Client: The target is large ribosomal subunit protein uL23 from Planctomycetota: MEKNPYDIIRRPIITEKGEADTAERNAYHFEVAPGSNKIDIRGAIEKIYAHKGVKVNKVRVMNKKSKGRRFRFRKGKTRSWKKAIVFLDPEYKLELF

The starting nanobody, numbered sequentially along its chain, is: DVQLVESGGGLVQPGGSLRLSCAASGRSISNYDMGWFRQAPGKEREFVVAISFLGRTKDAVSLEGRFTISRDNAKNTVYLQINSLRPEDTAVYYCASWFLFEVKGPGSSPVPQYWGQGTLVTVSS

Predicted starting complex, target first:
Amino acid sequence: MEKNPYDIIRRPIITEKGEADTAERNAYHFEVAPGSNKIDIRGAIEKIYAHKGVKVNKVRVMNKKSKGRRFRFRKGKTRSWKKAIVFLDPEYKLELF
Amino acid sequence: DVQLVESGGGLVQPGGSLRLSCAASGRSISNYDMGWFRQAPGKEREFVVAISFLGRTKDAVSLEGRFTISRDNAKNTVYLQINSLRPEDTAVYYCASWFLFEVKGPGSSPVPQYWGQGTLVTVSS
């Protein structure tokens, strides 16, 4: 069963470090679905931007914790989340306006 | 997976104003750039104005700032305020969206991923 690309790519992470990665390495930081892997994430980005022919060169994934296990959230267990860094072919840039 | 429905079109007199709405469903527009395009009979669809998911706006220079876009993410709705209406503004107005970023690259011009069905604005002389 194929995952919806817009469920895989949850939101951009816009930070000073992320903007530096974009300028220096054409790398874009996202929060992604926890169950996604590099193949899912590449496919999602390429499907979302297929109308422009975007090509992904590399994906790195990292598992993150939002607050650690010292405290319980009202919604249950400590939230973990997955971050991805998506490196695009240099011919393509994702731009904010 | 985003559905866009425009409303607010109708017949207006030259010099008048009109506010169009675009109701989105299926997904929150908080991660989407939103825009308005228009198509007059016998002409190609043209860009009017856009607002990014961060709230920045851009517009077609030829429209002289008469078109203002705004967004209300809590209502999942985008608006187009049209002032000083002219007969040449007669067109079907389309709401459109694309996810997060514009793509720059070979052959790149902004092409929305999702379109509404349009709402007709008629400016009678």

Consultant: All structures and binding effects here are computational predictions, with no experimental measurement behind them.

Client: In what direction, if any, would K104T move binding?

Consultant: Predicted binding stays about where it is. Either residue at this CDR3 position pairs its backbone with target K93 and rests against target E95. Threonine adds a hydrogen bond to E95 without evident benefit, so the parent sequence keeps lysine.

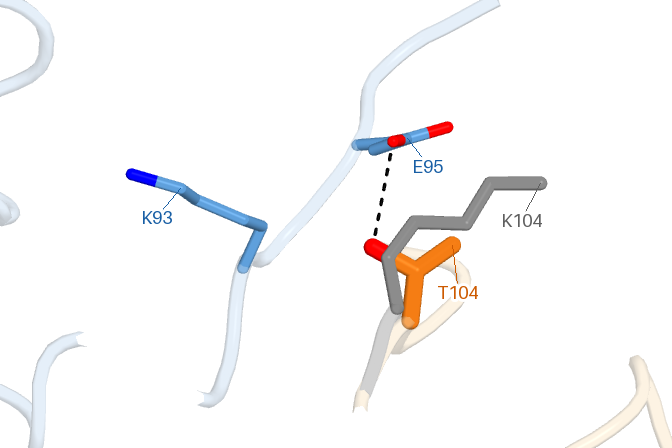
K104T beside target K93 and E95, with the old side chain gray, the new one orange and target residues blue. These views use one predicted model apiece and draw its polar contacts as dashes; some don't hold up in repeat predictions, and the text doesn't count them.

Client: Is Y32F likely to be harmful to binding?

Consultant: No, it is predicted to help, and this mutant becomes the parent sequence. The CDR1 tyrosine only grazes target Y6, whereas phenylalanine packs against it, perhaps seating better without the hydroxyl. Binder Q113 also gains a hydrogen bond to Y6, while binder S52 loses one to target F97.

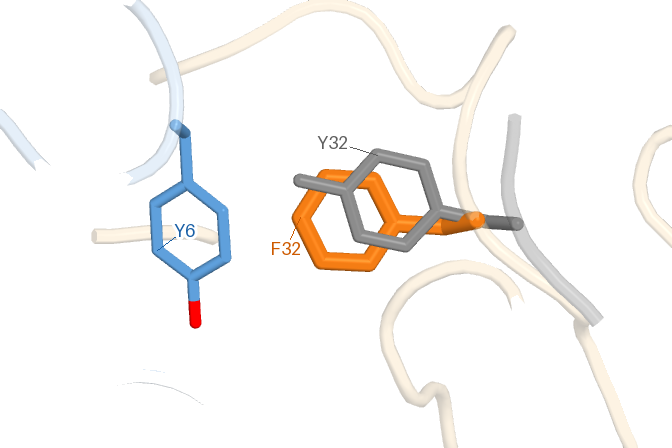
Y32F with target Y6.

Client: Where does K58T stand relative to the parent sequence?

Consultant: Behind it in predicted binding. The long CDR2 lysine lies against target F97, which threonine hardly reaches, and binder S52 loses its packing there too. New contacts from CDR3 apparently cannot make up for uncovering that ring.

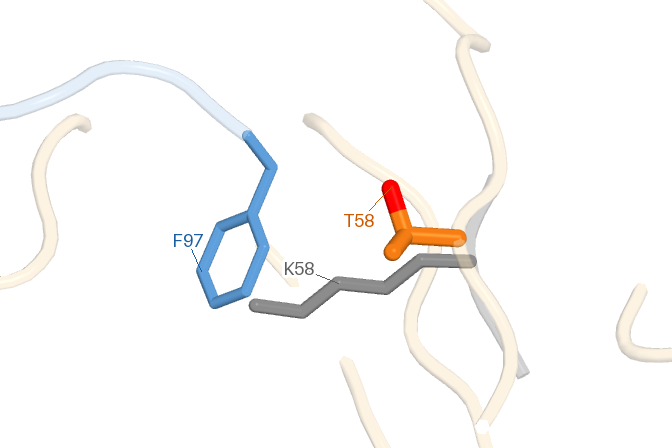
K58T with target F97.

Client: True or false: S109G+Q113H would boost affinity.

Consultant: False; predicted affinity falls. In CDR3, glycine gives up serine's backbone hydrogen bond to target K52. Histidine keeps glutamine's bonds to target Y6 and I48, but packs against I48 instead of H51. Binder P106 and Y114 also lose contacts, and neither mutation can be blamed alone.

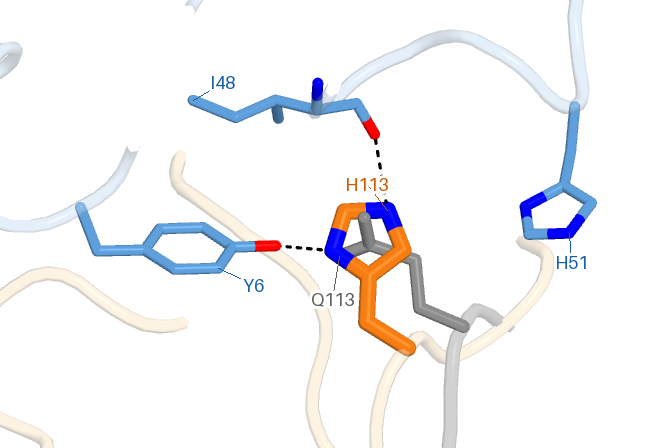
Q113H with target Y6, I48 and H51.

Client: R27E+E102Q: keep or toss?

Consultant: Either, as computed binding is about level; the parent sequence stays. In CDR1, E27 trades arginine's salt bridge with target D7 for a hydrogen bond to target N4. In CDR3, Q102 loses contact with target F97 but retains backbone pairing with E95. The salt bridge seems dispensable in this combination.

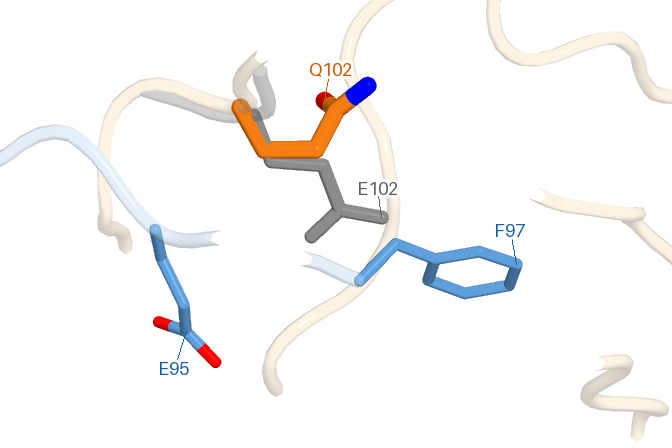
E102Q with target E95 and F97.

Client: Which way would Q113I move binding?

Consultant: Downward, by prediction. Glutamine hydrogen-bonds to target Y6 and the backbone of I48, and packs against H51. Isoleucine's side chain cannot form such bonds and only brushes Y6 and I48. Binder Y114 loses its bond to Y6 as well.

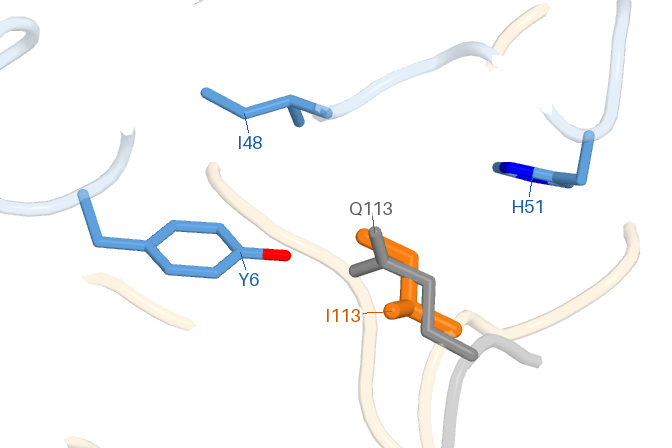
Q113I with target Y6, I48 and H51.

Client: Is N31D+S52N likely to hurt?

Consultant: Yes, the predicted loss is large, and the mutant has no reliable pose. In the parent sequence, CDR1's N31 bonds to the backbone of target R10, and CDR2's S52 contacts target F97. Aspartate lacks asparagine's hydrogen-bond donor, which may matter, but the two effects are not separated.

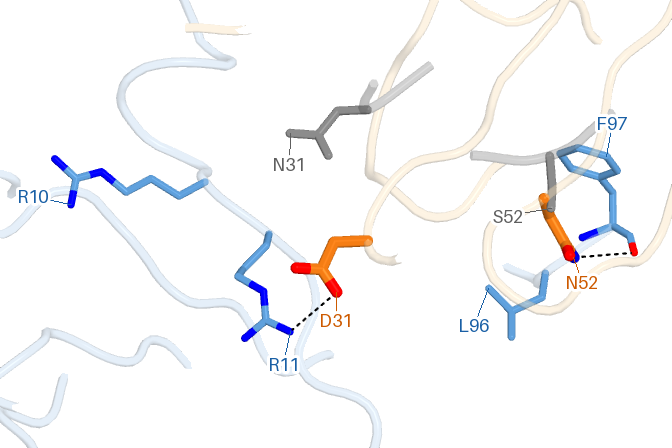
N31D+S52N with target R10, R11, L96 and F97.

Client: Where does F53L stand against the parent sequence?

Consultant: Far behind in predicted binding. This CDR2 phenylalanine covers target P12 and L96, and with leucine no trustworthy pose emerges. That nonpolar patch probably needs the ring's breadth as well as its hydrophobicity.

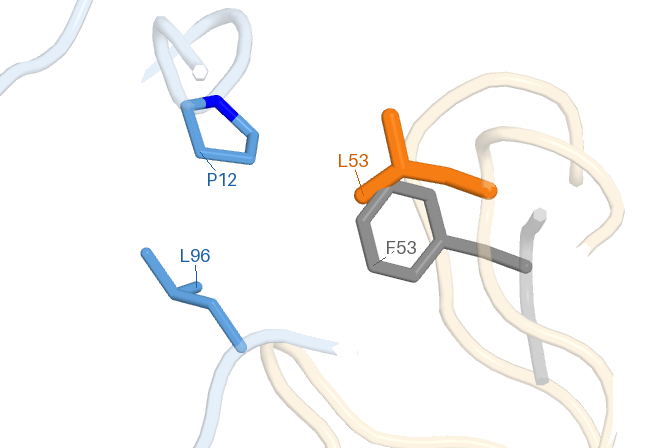
F53L with target P12 and L96.

Client: True or false: S52N+F99Y+S109G would raise affinity.

Consultant: True, predicted affinity rises, and all three carry forward. Binder N52 adds a hydrogen bond to the backbone of target F97. In CDR3, Y99 still packs against target Y6 and I48, and its hydroxyl now reaches the backbone of target Y6 and I9. Binder G109 keeps the backbone bond to target K52 this time. Credit cannot yet be divided, but S52N and S109G are evidently tolerable in this company.

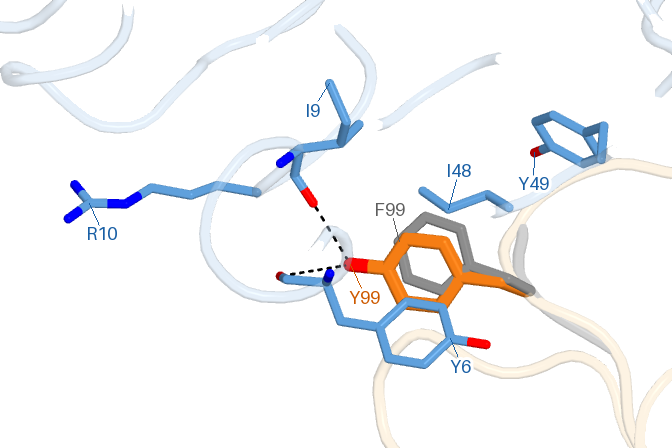
F99Y with target Y6, I9, R10, I48 and Y49.

Client: Keep or toss L100K?

Consultant: Toss; modelled binding worsens sharply, with no dependable pose. This CDR3 leucine sits against target P12. Lysine would bring a charge to that nonpolar spot, near target R10 and R11, which is plausibly costly.

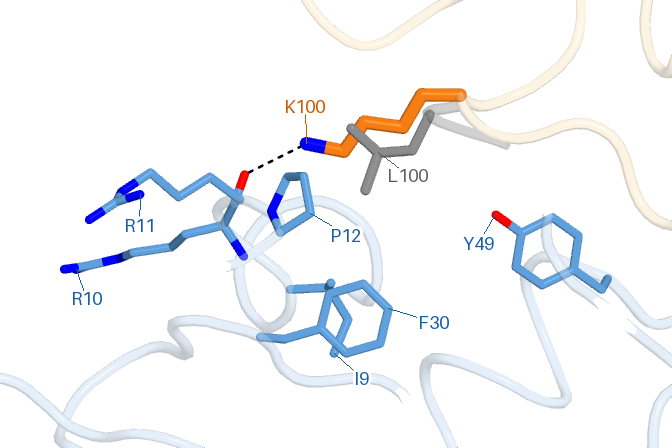
L100K with target I9, R10, R11, P12, F30 and Y49.

Client: In what direction would D33Y+T57P+G109N move binding?

Consultant: Steeply downward in the predictions. In CDR1, D33 only grazes target F97, whereas Y33 packs against L96 and F97 and bonds to the backbone of E95 and F97. CDR2 position 57 stays marginal either way. Binder N109 loses the bond to target K52, and binder A50, E102 and P106 shed contacts. The cause is unresolved, but one residue's new contacts do not guarantee a better interface.

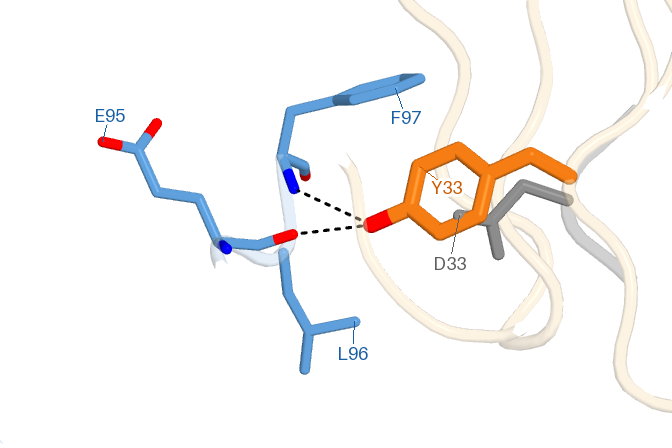
D33Y with target E95, L96 and F97.

Client: Is Q113I likely to be harmful in the current parent sequence?

Consultant: Yes, and here the predicted harm is large. Isoleucine packs against target Y6 but gives up the bond to I48 and the contact with H51. Binder Y99 and V111 lose backbone bonds to target Y49 and H51, suggesting that a polar residue at 113 helps anchor the loop.

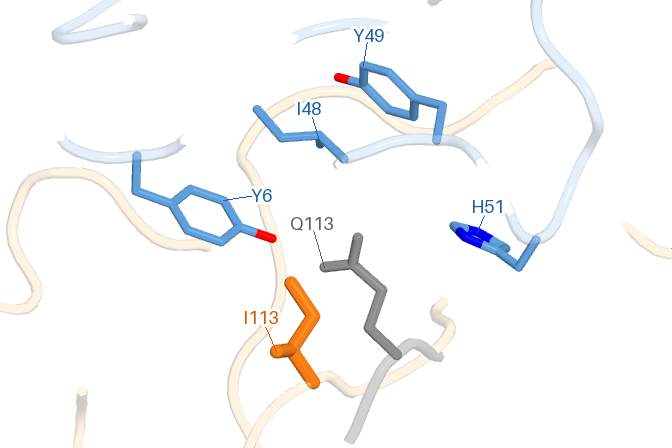
Q113I with target Y6, I48, Y49 and H51.

Client: Where does Y99F stand relative to the parent sequence?

Consultant: Behind it, as computed. Phenylalanine still packs into this site but cannot bond to the backbone of target Y6 and I9, and binder Y114 loses its bond to Y6. This single reversal suggests the hydroxyl contributed to the triple mutant's gain.

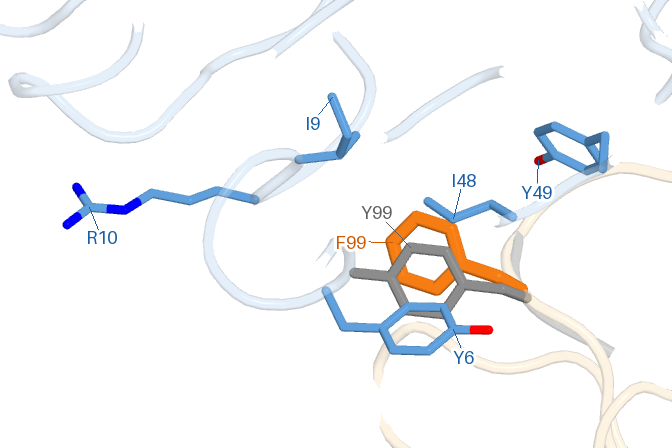
Y99F with target Y6, I9, R10, I48 and Y49.

Client: True or false: F32H+A50T+S108T would boost affinity.

Consultant: False; predicted affinity drops a long way. Binder H32 loses steady contact with target Y6. CDR2's T50 touches target F97 as alanine does, but binder N52 and R56 come away from it. CDR3 position 108 remains peripheral, and binder R27 loses its salt bridge. Disruption around either target ring could be responsible.

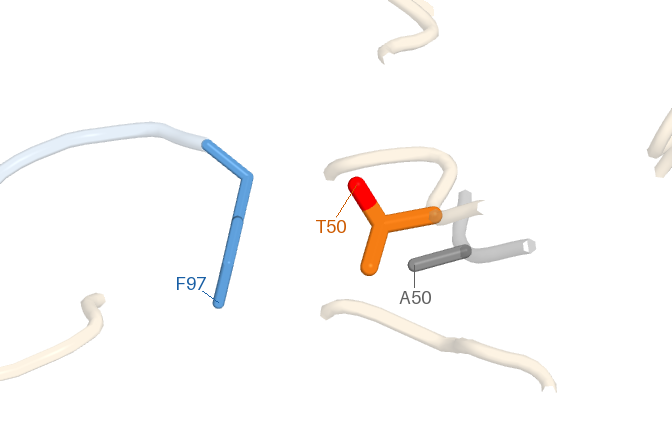
A50T with target F97.

Client: F32L: keep or toss?

Consultant: Toss; binding is predicted to be much weaker, and no credible pose is found. Phenylalanine packs against target Y6, and leucine's hydrophobicity seems insufficient to replace it. Alongside the tyrosine and histidine mutants, this points to a flat, nonpolar ring at 32.

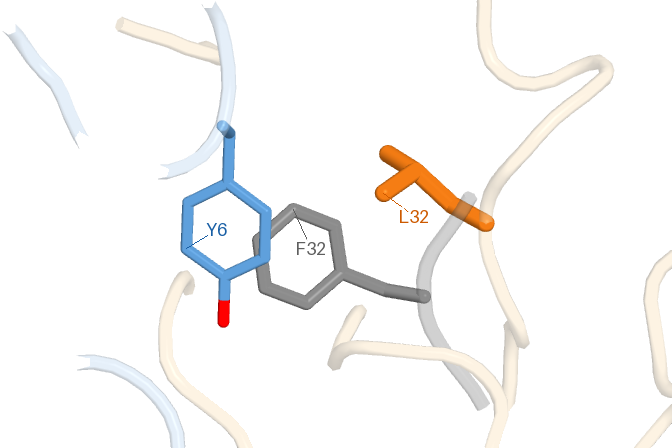
F32L with target Y6.

Client: Which way would N31F+V103E+K104Q move binding?

Consultant: Far downward by prediction, again with the pose uncertain. In the parent sequence, binder N31 bonds to target R10, V103 nestles against target Y49, K52 and V54, and K104 forms a salt bridge with target E95. Putting a charge in valine's largely nonpolar niche is one possible cause among several.

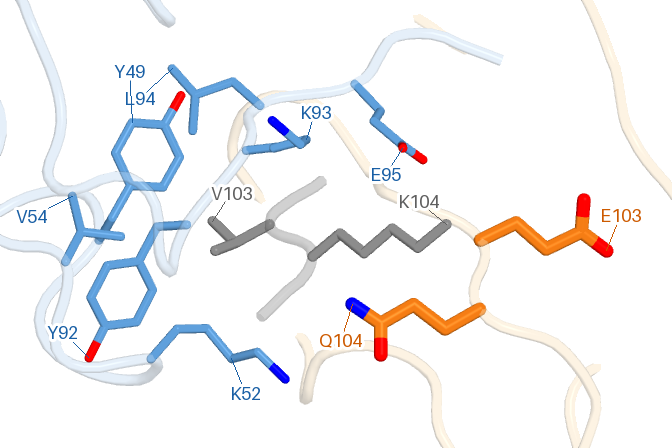
V103E and K104Q, laid onto the parent sequence's pose, with target Y49, K52, V54, Y92, K93, L94 and E95.

Client: Is D33N+Q113H likely to be harmful?

Consultant: No, it is predicted to be beneficial, and it becomes the parent sequence. Binder N33, like aspartate, scarcely meets target F97. Binder H113, like glutamine, bonds to the backbone of target I48 and packs against H51. These matching contacts do not explain the gain, and neither mutation is isolated.

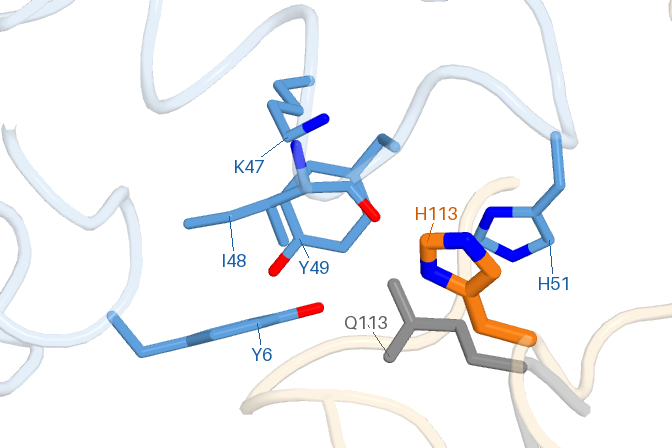
Q113H with target Y6, K47, I48, Y49 and H51.

Client: Where does Y99F+E102F stand?

Consultant: Far behind the parent sequence in predicted binding. Binder F99 again forfeits the bonds to target Y6 and I9. Binder F102 keeps the backbone pairing with target E95 and adds packing there, while binder R56 loses contact with target F97. The missing hydroxyl probably contributes; E102F's share is unclear.

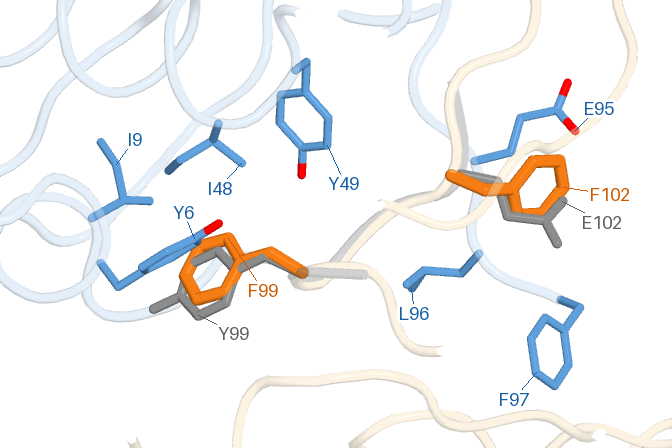
Y99F+E102F with target Y6, I9, I48, Y49, E95, L96 and F97.

Client: Which design is best overall?

Consultant: The one carrying Y32F+D33N+S52N+F99Y+S109G+Q113H, predicted to bind far better than the start, with a confidently modelled interface: DVQLVESGGGLVQPGGSLRLSCAASGRSISNFNMGWFRQAPGKEREFVVAINFLGRTKDAVSLEGRFTISRDNAKNTVYLQINSLRPEDTAVYYCASWYLFEVKGPGSGPVPHYWGQGTLVTVSS

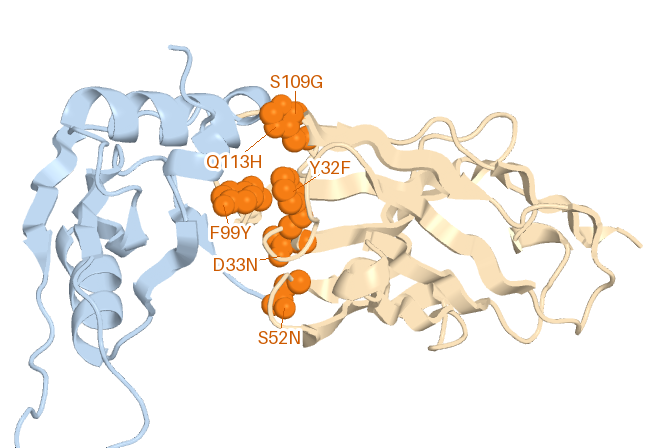
The final complex, with the target pale blue, the binder pale orange and side chains that differ from the start as orange spheres.

Client: What does this target want from a binder?

Consultant: The predictions favor aromatic rings at three binder positions: F32 against target Y6, F53 over target P12 and L96, and Y99, whose hydroxyl reaches the backbone of target Y6 and I9. They favor nonpolar L100 against target P12, a long K58 beside target F97, and a hydrogen-bonding histidine or glutamine at 113 for target I48.

The best design also relies on binder F101 and V103 for nonpolar packing, N31 and N52 for bonds to the target backbone, and backbone pairing of 102 and 104 with target E95 and K93, though these roles are less directly tested. Threonine at 104 is tolerated.

The predictions disfavor leucine at 32 or 53, lysine at 100, threonine at 58, isoleucine at 113 and loss of the hydroxyl at 99. Replacing N31 or putting a charge at 103 looks risky too, although that evidence comes only from combined mutations.